# Reading a Nanobody Interface on a PAZ Domain Protein

Let's begin with the surface our nanobody covers. The target is a PAZ domain-containing protein from Caenorhabditis, and this patch brings together helices, strands and loops, mixing hydrophobic side chains with polar and charged ones. Every structure and outcome you will meet is computed, and none has been tested at the bench.

Here is the target: MSRFRIPRSPFWLSPCKDDEIDFFLKDAITHNGHHLENLSPSITEKYTSFLNQPKILHVWDTITYETVPLPIIIHDYIATYTRMLHNRRSVAEVYLEDYGYALTFPFSPVIADVLGRYHPIEVCAVRIQNPSVNSDID

And here is the starting nanobody: QVQLQESGGGLVQAGGSLRLSCTTSGFTFGNLVLSWFRQAPGEEREFVGRIVAINGRTRYADSVKGRFTISRDNAKNTFYLQMNSLKTEDTAVYYCAATEIFTDDDYWGQGTQVTVSS

Structure prediction before any mutation:
Amino acid sequence: MSRFRIPRSPFWLSPCKDDEIDFFLKDAITHNGHHLENLSPSITEKYTSFLNQPKILHVWDTITYETVPLPIIIHDYIATYTRMLHNRRSVAEVYLEDYGYALTFPFSPVIADVLGRYHPIEVCAVRIQNPSVNSDID
Amino acid sequence: QVQLQESGGGLVQAGGSLRLSCTTSGFTFGNLVLSWFRQAPGEEREFVGRIVAINGRTRYADSVKGRFTISRDNAKNTFYLQMNSLKTEDTAVYYCAATEIFTDDDYWGQGTQVTVSS
Repeated sequence: MSRFRIPRSPFWLSPCKDDEIDFFLKDAITHNGHHLENLSPSITEKYTSFLNQPKILHVWDTITYETVPLPIIIHDYIATYTRMLHNRRSVAEVYLEDYGYALTFPFSPVIADVLGRYHPIEVCAVRIQNPSVNSDID
Repeated sequence: QVQLQESGGGLVQAGGSLRLSCTTSGFTFGNLVLSWFRQAPGEEREFVGRIVAINGRTRYADSVKGRFTISRDNAKNTFYLQMNSLKTEDTAVYYCAATEIFTDDDYWGQGTQVTVSS
């Protein structure tokens, strides 16, 4: 039986606790019936809002192992066409050439962080505080 | 309209097995954290275990570790509680409850009775 992947934690991040959940952002998006390369502005706003909620403990890039600091903005920029500021390569070119990672969804949006870095949605992982079910029954 | 429906409860002898189902409707299944709770007469509701639908990760109460297994079937929008090596103290009404991870909204099923006889 196939299992969904759990992202690897970076070495500088403590292991996932029992009351925490790690997942790939792309898995949440696809489980909601959305396609990474066909996200409407309203859908990108939904995930941007979600990623800035207080229950979001960490967001990181699973290829570069960089923290993605708050606030997070999902841009409708396409990874193939968005240039990294300092080297004028596209995001897709940087990930392939510098990290050996060929994007599966090169026409997907990117996450911009406050440090001016771009992270393809497909490489981002999220740790959330596990929501507790309210045991007070109405 | 969203709904959770438990099924599969019944009478079983100690040492036996039983599988409960929690069928969901009206949800985006992958957004759910599904928990099983149980409540015996005169007792507070007790956490049994949970599964995160998006990645299948589970957690269990110590009282049921090694005996109970939670699983999911995405195609059927259904979560399962497989209960093995049942004891009389497992007798309770079992509830499934779901939290939607994007909204934090909570939802409860109506419960199903499990009775373990000695």

Numbering runs sequentially along each chain, not by an antibody scheme. Each variant is built on, and compared with, the best design so far, which I call the reference.

## 1. F29Y/F102L

We start in two binder loops. Phe29, in CDR1, has no steady partner, while Phe102, in CDR3, rests against target Tyr47 and Phe50 and hydrogen-bonds through its backbone to Gln53.

What this pair does to predicted binding is strengthen it, so it becomes the reference. Leu102 keeps those partners, and both new side chains reach target Lys46. Nearby, binder Gly30 and Asn31 gain hydrogen bonds to target Asn32 and Ala28 respectively, as binder Thr28 leaves Asn32. CDR1 may be seating better, though we cannot credit either change alone.

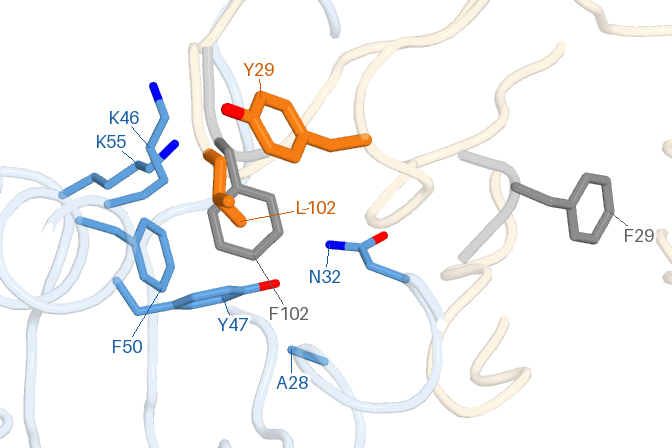
F29Y/F102L near target Asn32, Lys46, Tyr47 and Phe50, with old side chains gray, new ones orange and target residues blue. Each close-up shows one of several predicted models, with close polar atoms joined by dashes; the text follows the consensus of the predictions, so the two can differ.

## 2. R59F/I101L/L102H

Arg59, in CDR2, forms a salt bridge with target Asp18. In CDR3, Ile101 lies against target Phe50 and Ile128, and Leu102 against Lys46, Tyr47 and Phe50.

Predicted affinity is badly compromised, and the reference stays. The binder cannot be placed reliably, so we have no new contacts to read. Losing a charge pair while disturbing a hydrophobic cluster is a plausible cause.

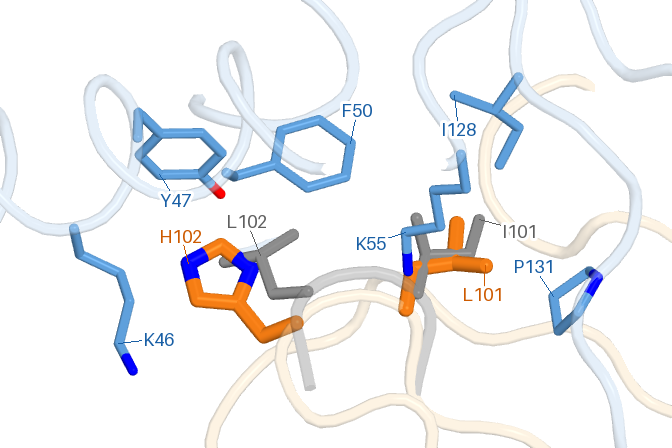
I101L/L102H laid onto the reference pose, near target Tyr47, Phe50 and Ile128.

## 3. T99F

Now take Thr99, in CDR3, which sits against target Pro131.

The short version: likely no change in computed binding, so we keep the reference. Phe99 meets the same proline, and binder Asn31 loses a backbone hydrogen bond to target Asn32. There seems to be room for a ring, with little reward for it alone.

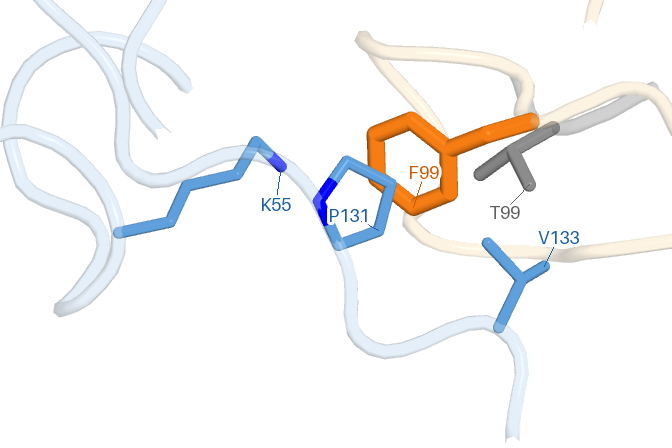
T99F beside target Lys55, Pro131 and Val133.

## 4. T99F/T103D

The same change beside target Pro131 comes with another at binder Thr103, which has no lasting contact.

Under this pair, modelled binding is worse, and neither is kept. Asp103 forms a salt bridge with target Lys46, but Phe99 only grazes Asn130 and Ser132, and binder Leu102 loses its backbone bond to target Gln53. Since T99F alone is neutral, suspicion falls on Asp103, whose new bridge may tug the loop out of position.

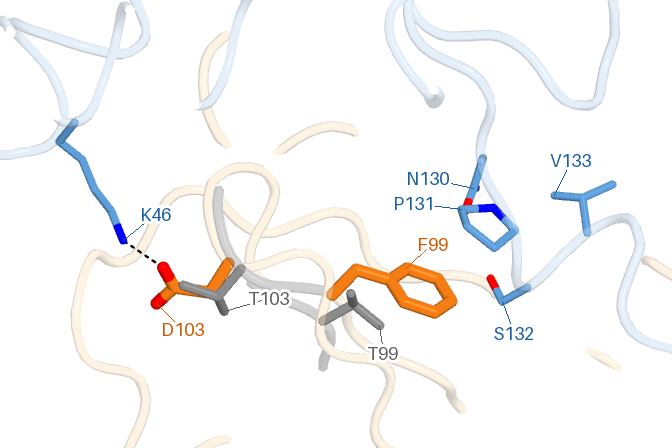
T99F/T103D with target Lys46, Asn130, Pro131 and Ser132.

## 5. R57D/T99F/D106Q

Here T99F has different company. Arg57, in CDR2, touches target Ile6 and Cys16, and Asp106, in CDR3, just brushes Ser132 and Val133.

The bottom line is improved predicted binding, and all three changes carry forward. Asp57 retains Ile6, Phe99 sits on Pro131, and Gln106 hydrogen-bonds to Ser132. Binder Val33 also gains target Ile21, although binder Asn31 and Leu102 lose backbone bonds. The benefit probably involves position 57 or 106, but this variant cannot separate them.

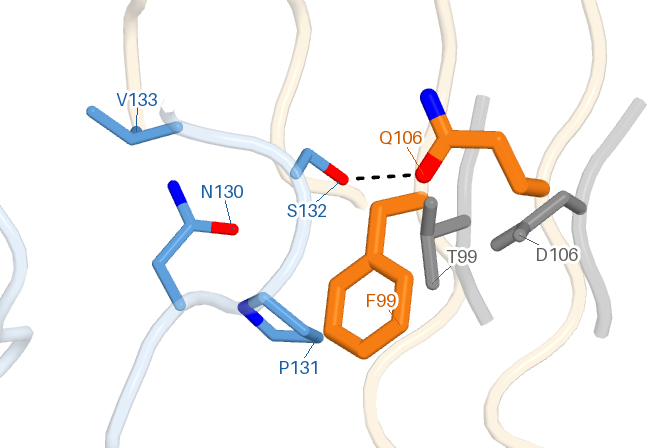
T99F/D106Q along target Asn130, Pro131, Ser132 and Val133.

## 6. Q106G

Binder Gln106, hydrogen-bonded to target Ser132, now becomes glycine.

Against the reference, the prediction comes out worse, so glutamine stays. Gly106 holds nothing steadily, and binder Arg59 loses its close packing with target Asp18. The cost could reflect the missing bond, a more flexible backbone, or both.

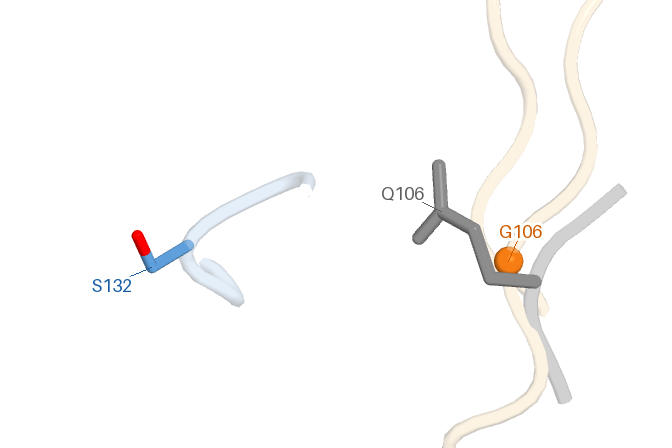
Q106G opposite target Ser132.

## 7. R59Y/I101R

Binder Arg59 pairs with target Asp18, while Ile101 nestles among target Phe23, Phe50 and Ile128, its backbone bonded to Lys55.

What these changes do to predicted binding is weaken it sharply, and we set them aside. No dependable arrangement of the complex emerges. Arginine would bring a charge into a greasy pocket, and tyrosine cannot keep the salt bridge. As in variant 2, both positions change together, so the blame remains unassigned.

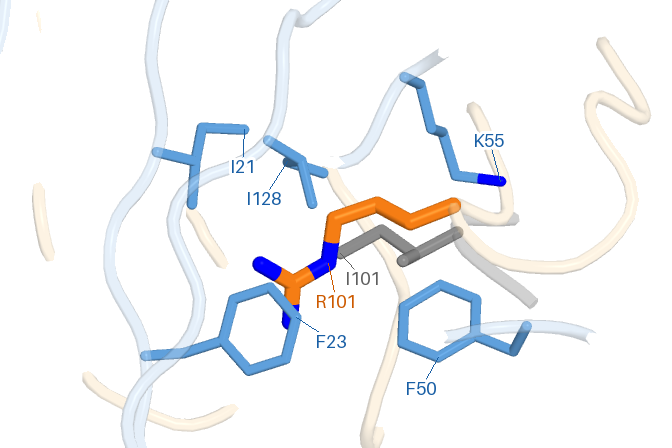
I101R laid onto the reference pose, among target Phe23, Phe50, Lys55 and Ile128.

## 8. N55Q

Asn55, in CDR2, touches target Phe4 and hydrogen-bonds to the backbone of Asp22. Glutamine offers the same amide, one carbon farther out.

Computed affinity is compromised, so asparagine remains. Gln55 keeps the bond but touches Ile6 instead of Phe4, and binder Arg59 no longer nestles against target Asp18. Perhaps accommodating the longer side chain shifts CDR2.

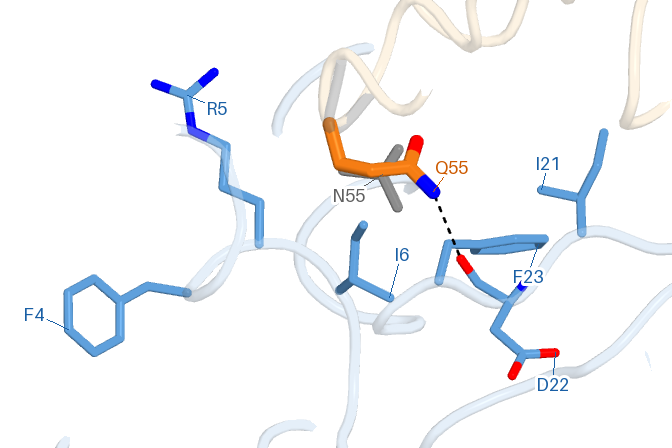
N55Q with target Phe4, Ile6 and Asp22.

## 9. I54E

Next door, binder Ile54 lies across target Phe23, Asp27 and Ala28.

In short, expect much worse binding; the reference stands. The prediction gives no trustworthy placement. I would infer that glutamate both spoils a hydrophobic contact and brings negative charge too close to Asp27.

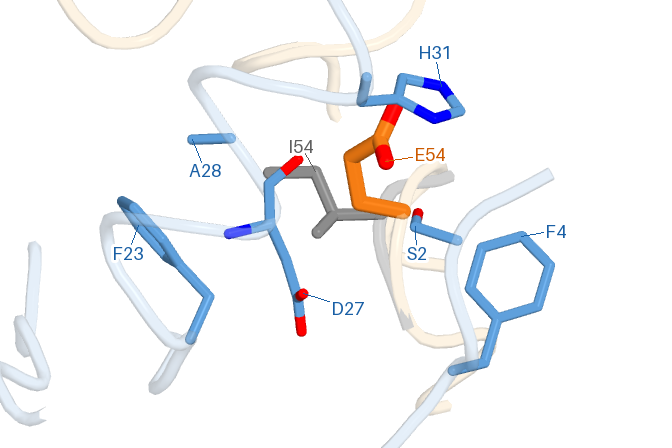
I54E laid onto the reference pose, facing target Phe23, Asp27 and Ala28.

## 10. Y29L

Back in CDR1, Tyr29 leans on target Asn32 and Lys46, and hydrogen-bonds to that lysine.

With leucine there, predicted binding is worse, and we keep tyrosine. Leu29 finds no stable partner, and binder Asn31 loses a hydrogen bond to target Asn32. Like the original phenylalanine, leucine fails to engage, which suggests that tyrosine's reach and hydroxyl both matter.

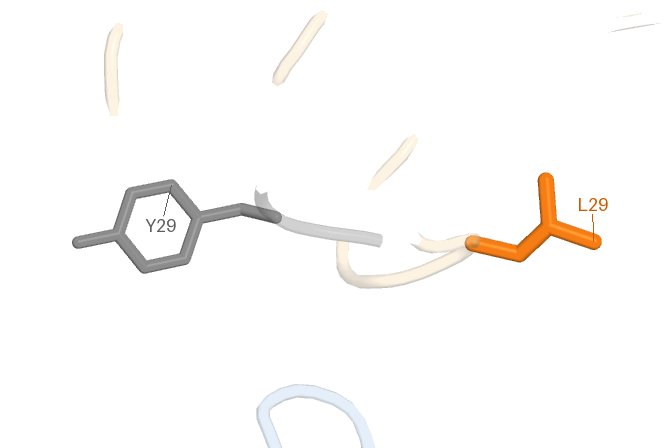
Y29L with the old binder laid onto the new pose and no target residue close enough to draw.

## 11. D104R

Asp104, in CDR3, lies against target Lys55 and forms a salt bridge with it.

The bottom line is far poorer predicted binding, so aspartate stays. The binder's position becomes uncertain. The likely reason is electrostatic: a positive side chain facing lysine turns attraction into repulsion.

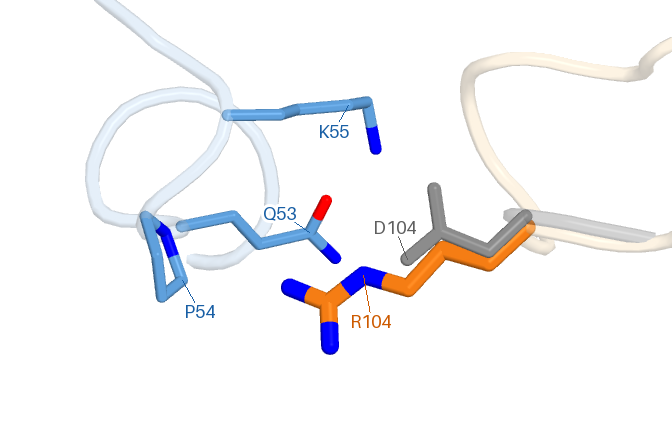
D104R laid onto the reference pose, near target Gln53, Pro54 and Lys55.

## 12. G56W/Q106S

Gly56, in CDR2, only skims target Phe4, while binder Gln106 has its hydrogen bond to target Ser132.

Against the reference, this computes as roughly equivalent, and it is not adopted. Neither Trp56 nor Ser106 makes a persistent contact. So the Ser132 bond may be dispensable, with flexibility explaining glycine's cost at 106, unless tryptophan is masking a loss.

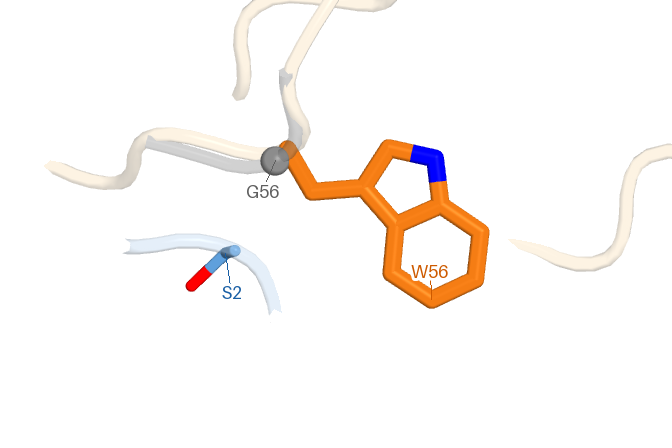
G56W near target Ser2.

## 13. G56D

Binder Gly56, at the fringe of target Phe4, now changes alone, to aspartate.

What this does to modelled binding is strengthen it, giving us a new reference. Yet Asp56 has no steady contact, and binder Arg59 loses its packing against target Asp18 while keeping the salt bridge. The contacts do not explain this gain.

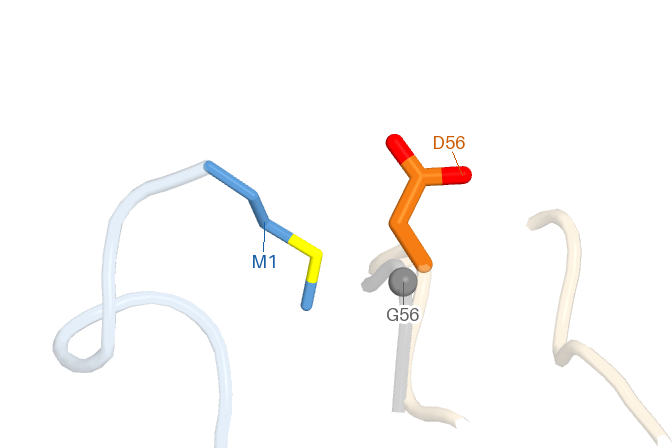
G56D near target Met1.

## 14. N31Y

Asn31, in CDR1, sits against target Ala28 and hydrogen-bonds to its backbone and to target Asn32.

Predicted affinity is severely compromised, and asparagine stays. Tyr31 still touches Ala28 but makes neither bond, and binder Tyr29 loses its packing with target Lys46. Some gains in CDR2 do not compensate. This spot appears to need a compact hydrogen-bonding group.

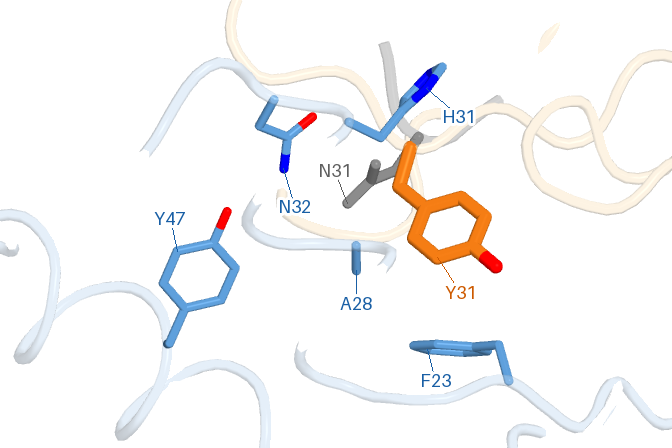
N31Y among target Ala28, His31, Asn32 and Tyr47.

## 15. I54W/D56I

Binder Ile54 covers target Phe23, Asp27 and Ala28, while binder Asp56 has no regular partner.

The short version: predicted binding is about the same, and the reference holds. Trp54 keeps those contacts and adds target His31, and Ile56 reaches Phe4. Elsewhere, binder Asn31 gains a hydrogen bond to target Tyr47, while binder Arg50 loses its bond to the backbone of Glu20. Gains and losses may cancel.

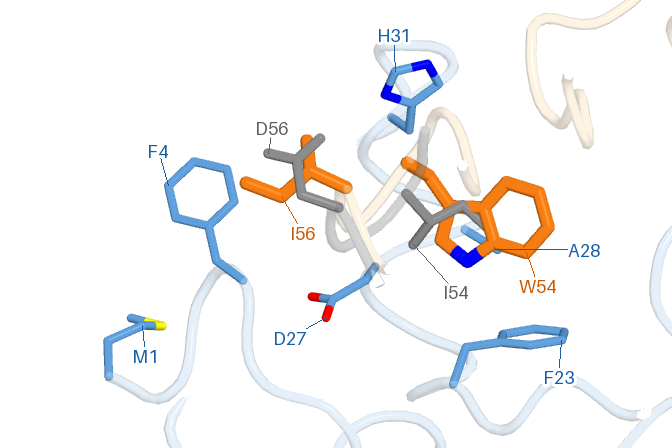
I54W/D56I with target Phe4, Phe23, Asp27, Ala28 and His31.

## What this target wants

The best design is variant 13, carrying F29Y/G56D/R57D/T99F/F102L/D106Q. It is predicted to bind far better than the start, with a confidently modelled interface.

Here is its sequence: QVQLQESGGGLVQAGGSLRLSCTTSGFTYGNLVLSWFRQAPGEEREFVGRIVAINDDTRYADSVKGRFTISRDNAKNTFYLQMNSLKTEDTAVYYCAAFEILTDDQYWGQGTQVTVSS

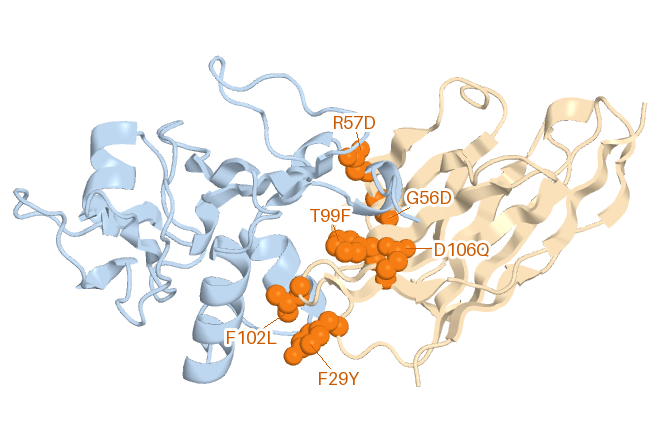
The final complex, with the target pale blue, the binder pale orange and side chains that differ from the start as orange spheres.

So what should you take away? The predictions favor a hydrophobic center: binder Ile54 over target Phe23 and Ala28, and binder Ile101 and Leu102 around target Phe50. Around it, they favor well-fitted polar groups: tyrosine at 29 for target Lys46, asparagine at 31 for Ala28 and Asn32, and asparagine at 55 for the Asp22 backbone. They also favor matched charges, with binder Asp104 facing Lys55 and binder Arg59 facing Asp18, although the evidence for 59, 101 and 102 comes only from combined changes.

Binder positions 56, 99 and 106 look more tolerant, with aspartate favored at 56 for reasons we cannot see. What the predictions discourage is negative charge at 54 and probably 103, positive charge at 104 and possibly 101, leucine at 29, glycine at 106, and larger replacements for the asparagines at 31 and 55.